# Mutating a minibinder against a bacterial universal stress protein

The target is a bacterial universal stress protein.

Target sequence: MVSKILVPTDGSETARKAVEYAVELAKQLKASIIVLTVIDNRSFAAQTVPAEETAMHIIEPIEDYLRGAAQEYAEEIMRLCDESGVQSKTVVRTGHPVENIVKEAEESKVDLIVMGSHGRSALSASLLGSVAYGVIHNQTKVPVLIVRRD

Starting minibinder: MSAVEEILEELDEYLDEIEEMKELAKKANDKEFKKLFKYLLKLFKSAKDSADKDEEEFFEKAEQAIDLYEIILQMFEKKLEKKKQ

A model of the two together, with the target as the first chain:
Amino acid sequence: MVSKILVPTDGSETARKAVEYAVELAKQLKASIIVLTVIDNRSFAAQTVPAEETAMHIIEPIEDYLRGAAQEYAEEIMRLCDESGVQSKTVVRTGHPVENIVKEAEESKVDLIVMGSHGRSALSASLLGSVAYGVIHNQTKVPVLIVRRD
Amino acid sequence: MSAVEEILEELDEYLDEIEEMKELAKKANDKEFKKLFKYLLKLFKSAKDSADKDEEEFFEKAEQAIDLYEIILQMFEKKLEKKKQ
């Protein structure tokens, strides 16, 4: 029985297809949705090469932009859920996407994860993005439904 | 062509775009975005350097680099639209 669905998203068009699919599924199952946005800071922390001045002028503006975008997207998704009669909750976390998706799934005791096959970047040679791959391989308890970008 | 070789070609196409965006930022006298695009050039070159070490690491670095470029490009395009108005 599926009653609580986790939908990880980065706000991209590909992620939007996954959100729309999850909302329709939740409507039919009378399930609730948790929409999780993870602000990915790996490219800043793992490759911290710039001087301190560069960090303040590059990293902080990007994170601020992403937080603002996440808020706007959360409002859009809440309107979609309200129009569909689907109970929803939005969560924003910062850090490694796979770790945060797994953590949220466990803490919220979700029954299903619905996510896109790829995030914002979609390498042409890749059938599955690194986040989707990581979620499938690094957690053991929750089914994952992959919504393809095509 | 291998998946690694295809991704390397995609990264080269992005490097060309990033050079173009850096020149646009220079022409617009936008020092902040010029710095951002210069940082992206370093990031993409670093991602390419990982191609002969670990395929999984290479794929992740390439994805992360492209993600950041898309974000910075959206920020830059939004700023340019404000100037037109």

Structures and outcomes alike are computed, not measured, with each effect drawn from a comparison of predicted interfaces.

## 1. What does p.Leu68Phe/p.Glu70Asp do?

In the starting binder, our reference, helix 3 rests Leu68 against target Phe44 and Ile62, and Glu70 against target Arg120. Predicted affinity holds steady, so the reference stays. Phe68 keeps Phe44 but loses Ile62, while Asp70 forms a salt bridge with Arg120. Small gains and losses may cancel.

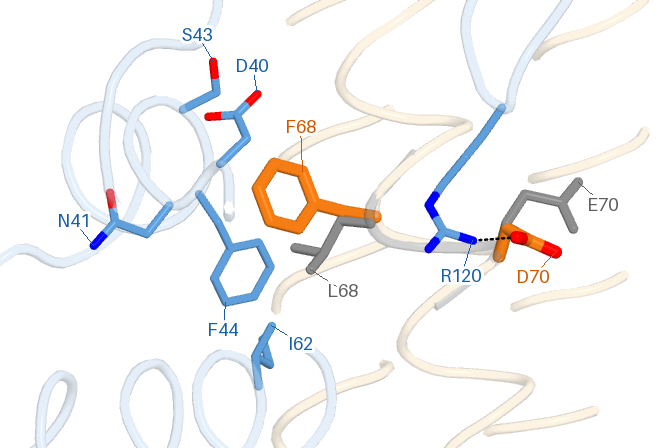
Close-up of p.Leu68Phe/p.Glu70Asp with target Phe44, Ile62 and Arg120, showing old side chains in gray, new ones in orange and target residues in blue. The close-ups each come from a single predicted structure, whose polar contacts are dashed; some don't hold up in repeat predictions, and the text doesn't count them.

## 2. How does p.Glu60Asp compare?

Binder Glu60, on helix 3, only grazes target Ser130. The variant ties in silico and is set aside. Aspartate keeps both the charge and the faint contact, so little changes for the target.

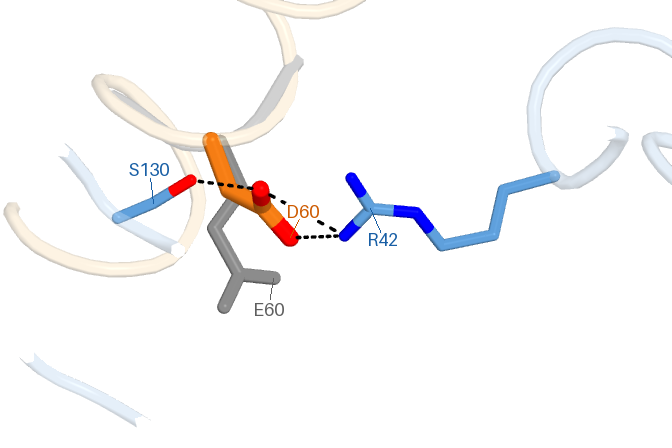
p.Glu60Asp with target Arg42 and Ser130.

## 3. What comes of p.Glu6Asp/p.Leu43Ala/p.Leu68Ala?

All three side chains shrink. Binder Glu6 (helix 1) lies against target Ala125, Leu43 (helix 2) has no consistent partner, and Leu68 meets target Phe44 and Ile62.

Predicted affinity is essentially unchanged, and the reference stands. Asp6 hardly reaches Ala125, Ala43 remains unengaged, and Ala68 retains only Phe44. Binder Tyr39 gains contact with Phe44, perhaps compensating. Position 68 seems tolerant of both larger and smaller residues.

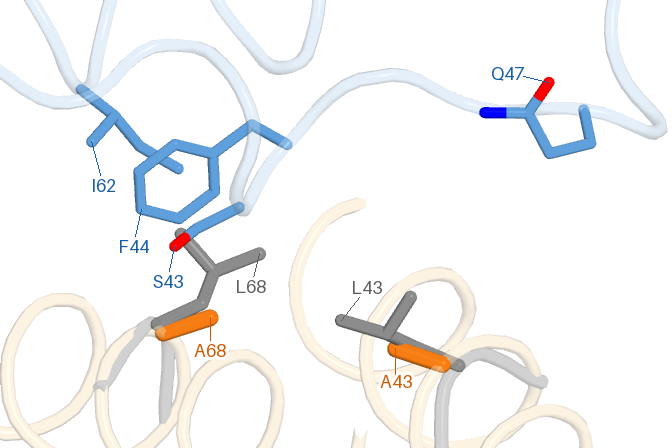
p.Leu43Ala and p.Leu68Ala with target Phe44, Gln47 and Ile62.

## 4. Where does p.Leu36His/p.Asp67Val/p.Met75Phe lead?

Binder Leu36, on helix 2, covers target Ile58. On helix 3, Asp67 hydrogen-bonds to the backbone of target Ser121 while sitting near the like-charged target Asp40, and Met75 lies on target Ile62 and Tyr65.

The variant underperforms in silico and is dropped. It cannot be placed on the target with confidence, so its contacts are unknown. Polar histidine on a greasy surface, loss of aspartate's hydrogen bonding, or a rigid ring replacing flexible methionine could each be responsible.

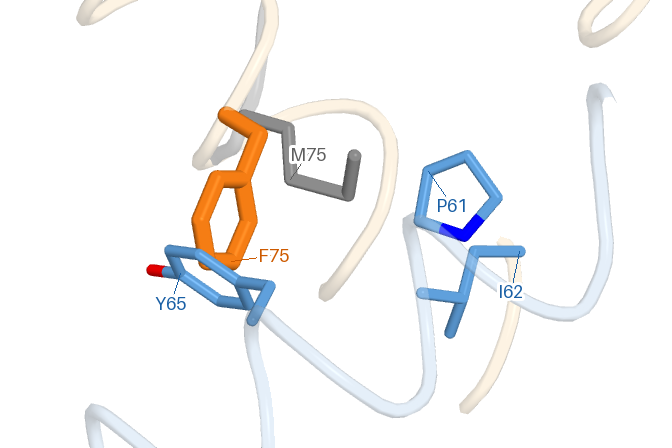
p.Met75Phe with target Pro61, Ile62 and Tyr65, the variant overlaid on the reference pose.

## 5. What happens with p.Tyr39Phe?

Binder Tyr39, on helix 2, touches target Ile58 and hydrogen-bonds to the backbone of target Ser43. The mutation removes only its hydroxyl.

Predicted affinity rises sharply, and this becomes the reference. Phe39 gives up the hydrogen bond but nestles against target Phe44, Gln47 and Ile58. Binder Lys35 now reaches target His57 and Leu36 reaches target Ile62, though Leu68 leaves Phe44. Without a polar tip to satisfy, the ring probably settles better into this largely hydrophobic patch, bringing its helix along.

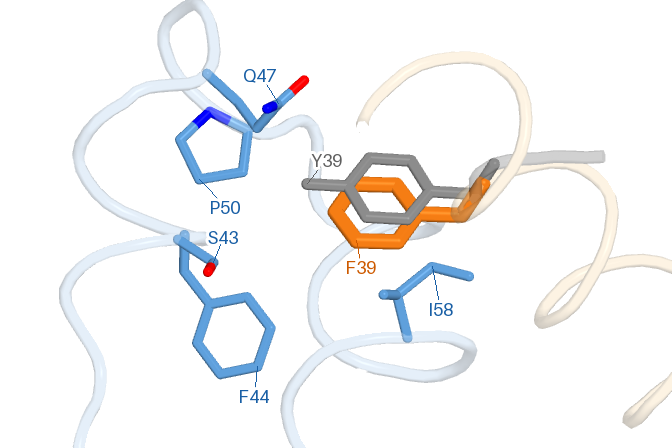
p.Tyr39Phe with target Ser43, Phe44, Gln47 and Ile58.

## 6. How does p.Phe39Met/p.Gln64Thr fare?

Binder Phe39 sits among target Phe44, Gln47 and Ile58, while Gln64, on helix 3, leans on target Arg42. The variant is a much poorer predicted binder and is discarded.

Met39 touches target Thr48 instead, Thr64 shifts to target Ser43, and the new contacts of binder Lys35 and Leu36 disappear. A flexible chain may be unable to replace the flat ring, although the change at 64 could also contribute.

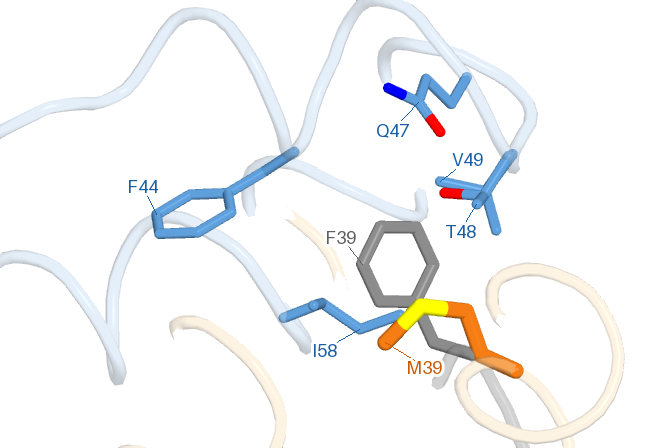
p.Phe39Met with target Phe44, Gln47, Thr48 and Ile58.

## 7. Does p.Glu57Leu make a difference?

Binder Glu57, on helix 3, has no lasting contact with the target. Predicted affinity stays level, and the mutation is not kept. Leucine finds no partner either, presumably because this position lies outside the interface.

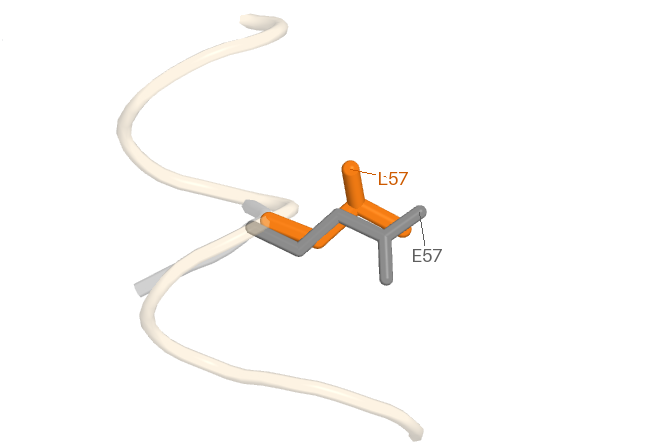
p.Glu57Leu, with no target residue close enough to draw.

## 8. What follows from p.Phe39Trp/p.Glu63Gln?

Binder Phe39 occupies the patch around target Phe44. Glu63, on helix 3, touches target Leu123, Gly129 and Ser130, and hydrogen-bonds to that serine's side chain and backbone.

Predicted affinity falls steeply, so the reference remains. Trp39 retains only Ile58. Gln63 keeps Leu123 and bonds to the backbone of target Ser121, but abandons Gly129 and Ser130. Tryptophan may be too bulky, and a neutral amide may suit the Ser130 site less than a carboxylate does. Either could explain the drop.

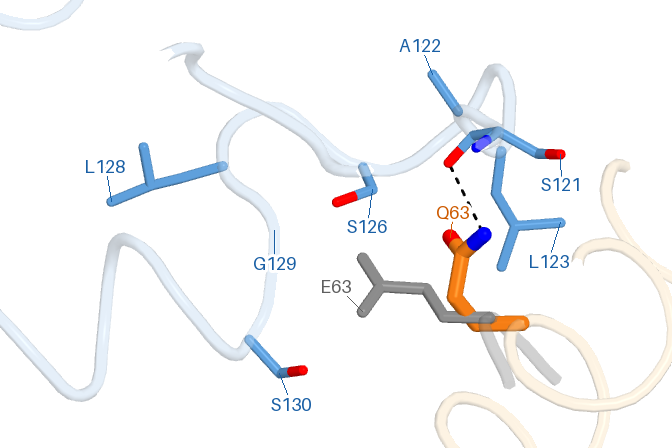
p.Glu63Gln with target Ser121, Leu123, Gly129 and Ser130.

## 9. What is the effect of p.Glu10Ser/p.Gln64Leu?

Binder Glu10, on helix 1, hydrogen-bonds to the side chain and backbone of target Ser124, and Gln64 rests on target Arg42. This variant underperforms badly in silico and is left behind.

Leu64 still meets Arg42, but Ser10 loses steady contact, probably being too short to reach the loop. That is the most visible loss, though leucine's lack of a polar tip beside arginine may matter too.

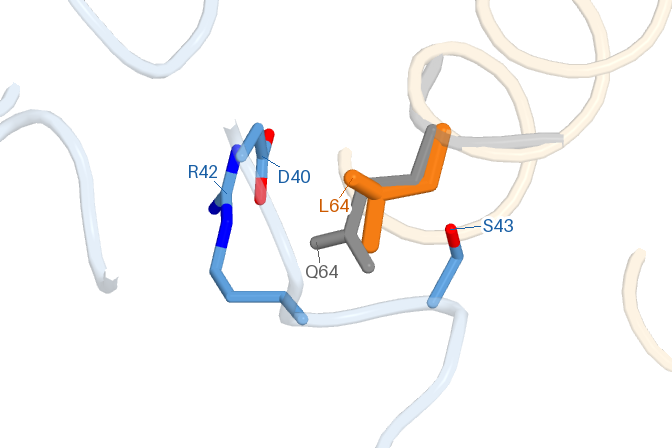
p.Gln64Leu with target Asp40, Arg42 and Ser43.

## 10. How does p.Lys35Arg/p.Ile66Ala turn out?

Binder Lys35, on helix 2, lies against target His57, while Ile66, on helix 3, contacts target Ser121 and Leu123. The pair gives a better predicted binder and becomes the reference.

Arg35 stays on His57, Ala66 only skims its old partners, and binder Glu10 gains contact with Leu123. Arginine's broad, flat end may suit the histidine ring, but the two mutations cannot be credited separately.

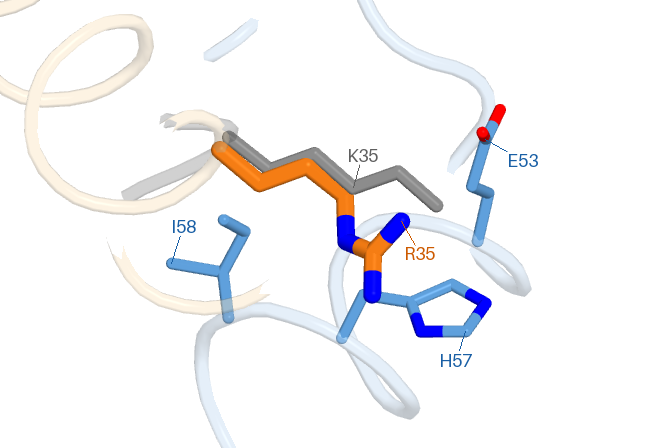
p.Lys35Arg with target Glu53, His57 and Ile58.

## 11. What about p.Glu60Leu/p.Gln74Glu/p.Lys78Arg?

These helix 3 residues make only glancing contacts: Glu60 with target Ser130, Gln74 with target Tyr65 and Arg120, and Lys78 with target Tyr65 and Glu72.

The variant outperforms the reference in silico and replaces it. Glu74 forms a salt bridge with Arg120, Arg78 forms one with Glu72, and both lie against Tyr65 and hydrogen-bond to it. Leu60 remains peripheral. Complementary charges around the tyrosine are the likeliest explanation, though no mutation is tested alone.

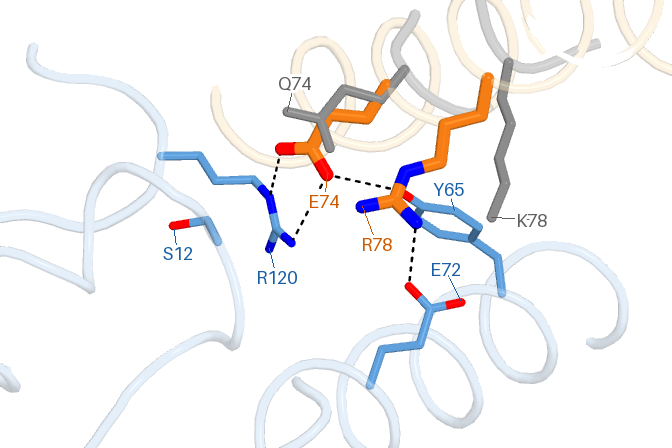
p.Gln74Glu and p.Lys78Arg with target Tyr65, Glu72 and Arg120.

## 12. What does p.Phe39Met/p.Arg78His bring?

Binder Phe39 contacts target Phe44, Gln47 and Ile58, and Arg78 engages target Tyr65 and Glu72. Predicted affinity falls, and neither mutation is retained.

Met39 holds only Ile58, while His78 has no stable partner. Histidine is shorter than arginine and usually uncharged, so it probably cannot sustain the salt bridge. Both sites lose contacts, and both may share in the decline.

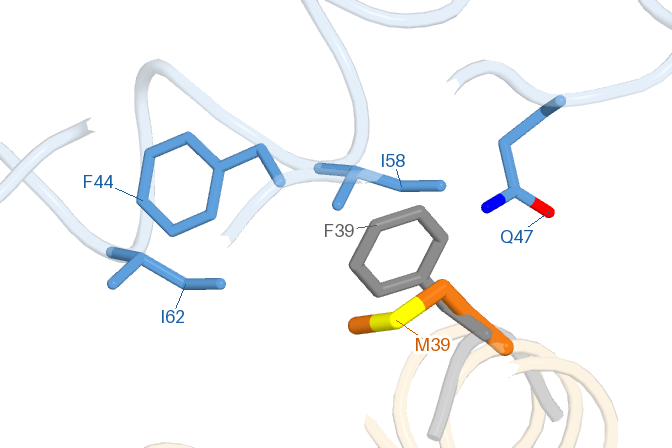
p.Phe39Met with target Phe44, Gln47, Ile58 and Ile62.

## 13. Does p.Ala66Val change the picture?

Binder Ala66 lightly brushes target Ser121 and Leu123. The variant is an equally good predicted binder, and alanine stays. Valine restores packing against both residues, and binder Asp67 gains a hydrogen bond to the backbone of target Arg120. These extra contacts bring no evident benefit, suggesting that position 66 has some freedom in size.

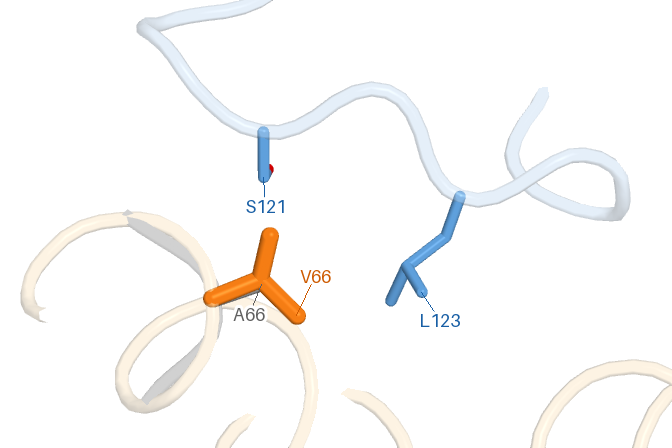
p.Ala66Val with target Ser121 and Leu123.

## 14. How does p.Leu60Gln/p.Glu74Ile perform?

Binder Leu60 grazes target Arg42 and Ser130, while Glu74 hydrogen-bonds to target Tyr65 and pairs with target Arg120. The result is a poorer predicted binder, so the reference holds.

Gln60 remains marginal. Ile74 scarcely reaches either partner, and binder Arg78 also loses its hydrogen bond to Tyr65. Disruption of this polar network is the probable cause, since isoleucine offers neither charge nor hydrogen bonding.

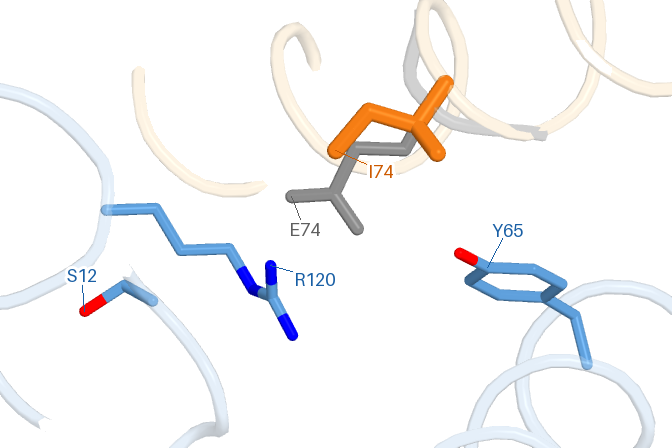
p.Glu74Ile with target Ser12, Tyr65 and Arg120.

## 15. What does p.Tyr14Phe achieve?

Binder Tyr14, on helix 1, sits just within reach of target Ser121 and Leu123. Predicted affinity is about the same, and tyrosine is kept. Phe14 only brushes Leu123. Unlike at position 39, removing the hydroxyl brings no closer packing, probably because this ring lies at the edge of the interface.

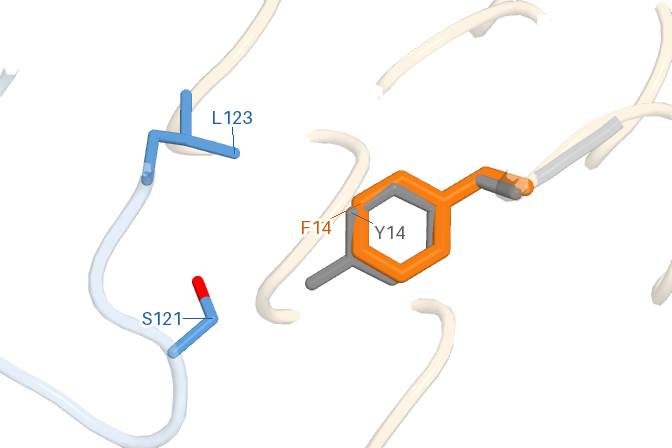
p.Tyr14Phe with target Ser121 and Leu123.

## 16. What results from p.Glu6Trp?

In the current reference, binder Glu6 makes only faint contact with target Ser124 and Ala125. The variant draws level in silico and is not adopted. Tryptophan is just as loosely engaged, suggesting that there is no pocket here for a large ring.

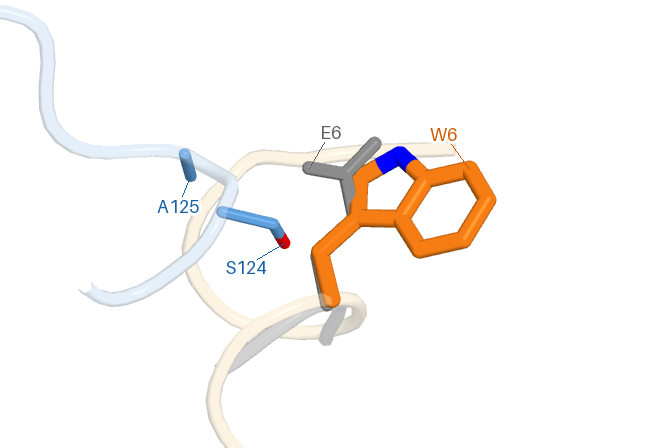
p.Glu6Trp with target Ser124 and Ala125.

## What this target wants from a binder

The best design is variant 11, a far better predicted binder than the start, with a confidently modelled interface. It carries p.Lys35Arg/p.Tyr39Phe/p.Glu60Leu/p.Ile66Ala/p.Gln74Glu/p.Lys78Arg.

Final sequence: MSAVEEILEELDEYLDEIEEMKELAKKANDKEFKRLFKFLLKLFKSAKDSADKDEEEFFLKAEQAADLYEIILEMFERKLEKKKQ

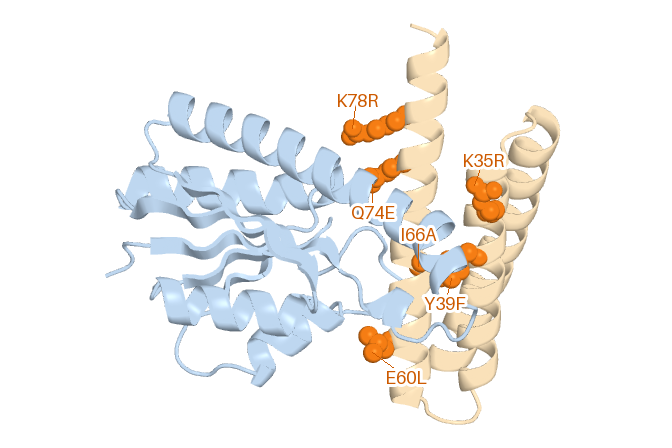
The final complex, with the target in pale blue, the binder in pale orange and side chains that differ from the start as orange spheres.

The predictions favor a hydrophobic center. Phenylalanine at binder position 39, against target Phe44, Gln47 and Ile58, is the only gain traced to a single mutation. Binder Leu36, Leu68, Ile71, Ile72 and Met75 cover the neighboring target surface of Ile58, Ile62, Tyr65 and Leu66, while Ile7 rests on target Leu123 and Ala125.

Around that center, they favor polar side chains with enough reach. Binder Glu10, Glu63 and Asp67 hydrogen-bond to target Ser124, Ser130 and Ser121, respectively. Glu74 and Arg78 pair with target Arg120 and Glu72 while sharing Tyr65. Arg35 hydrogen-bonds to target His57, and Gln64 rests on target Arg42. Support for these choices comes from modelled contacts and combined mutations, so their individual weights are uncertain.

The predictions argue against tyrosine at 39 and, less directly, against methionine or tryptophan there, replacing Gln64, or removing the charges at 10, 63, 67, 74 and 78. Binder positions 6, 14, 43, 57, 60, 66, 68 and 70 appear more forgiving, and adding hydrophobic bulk at 6, 57 or 66 brings no predicted gain.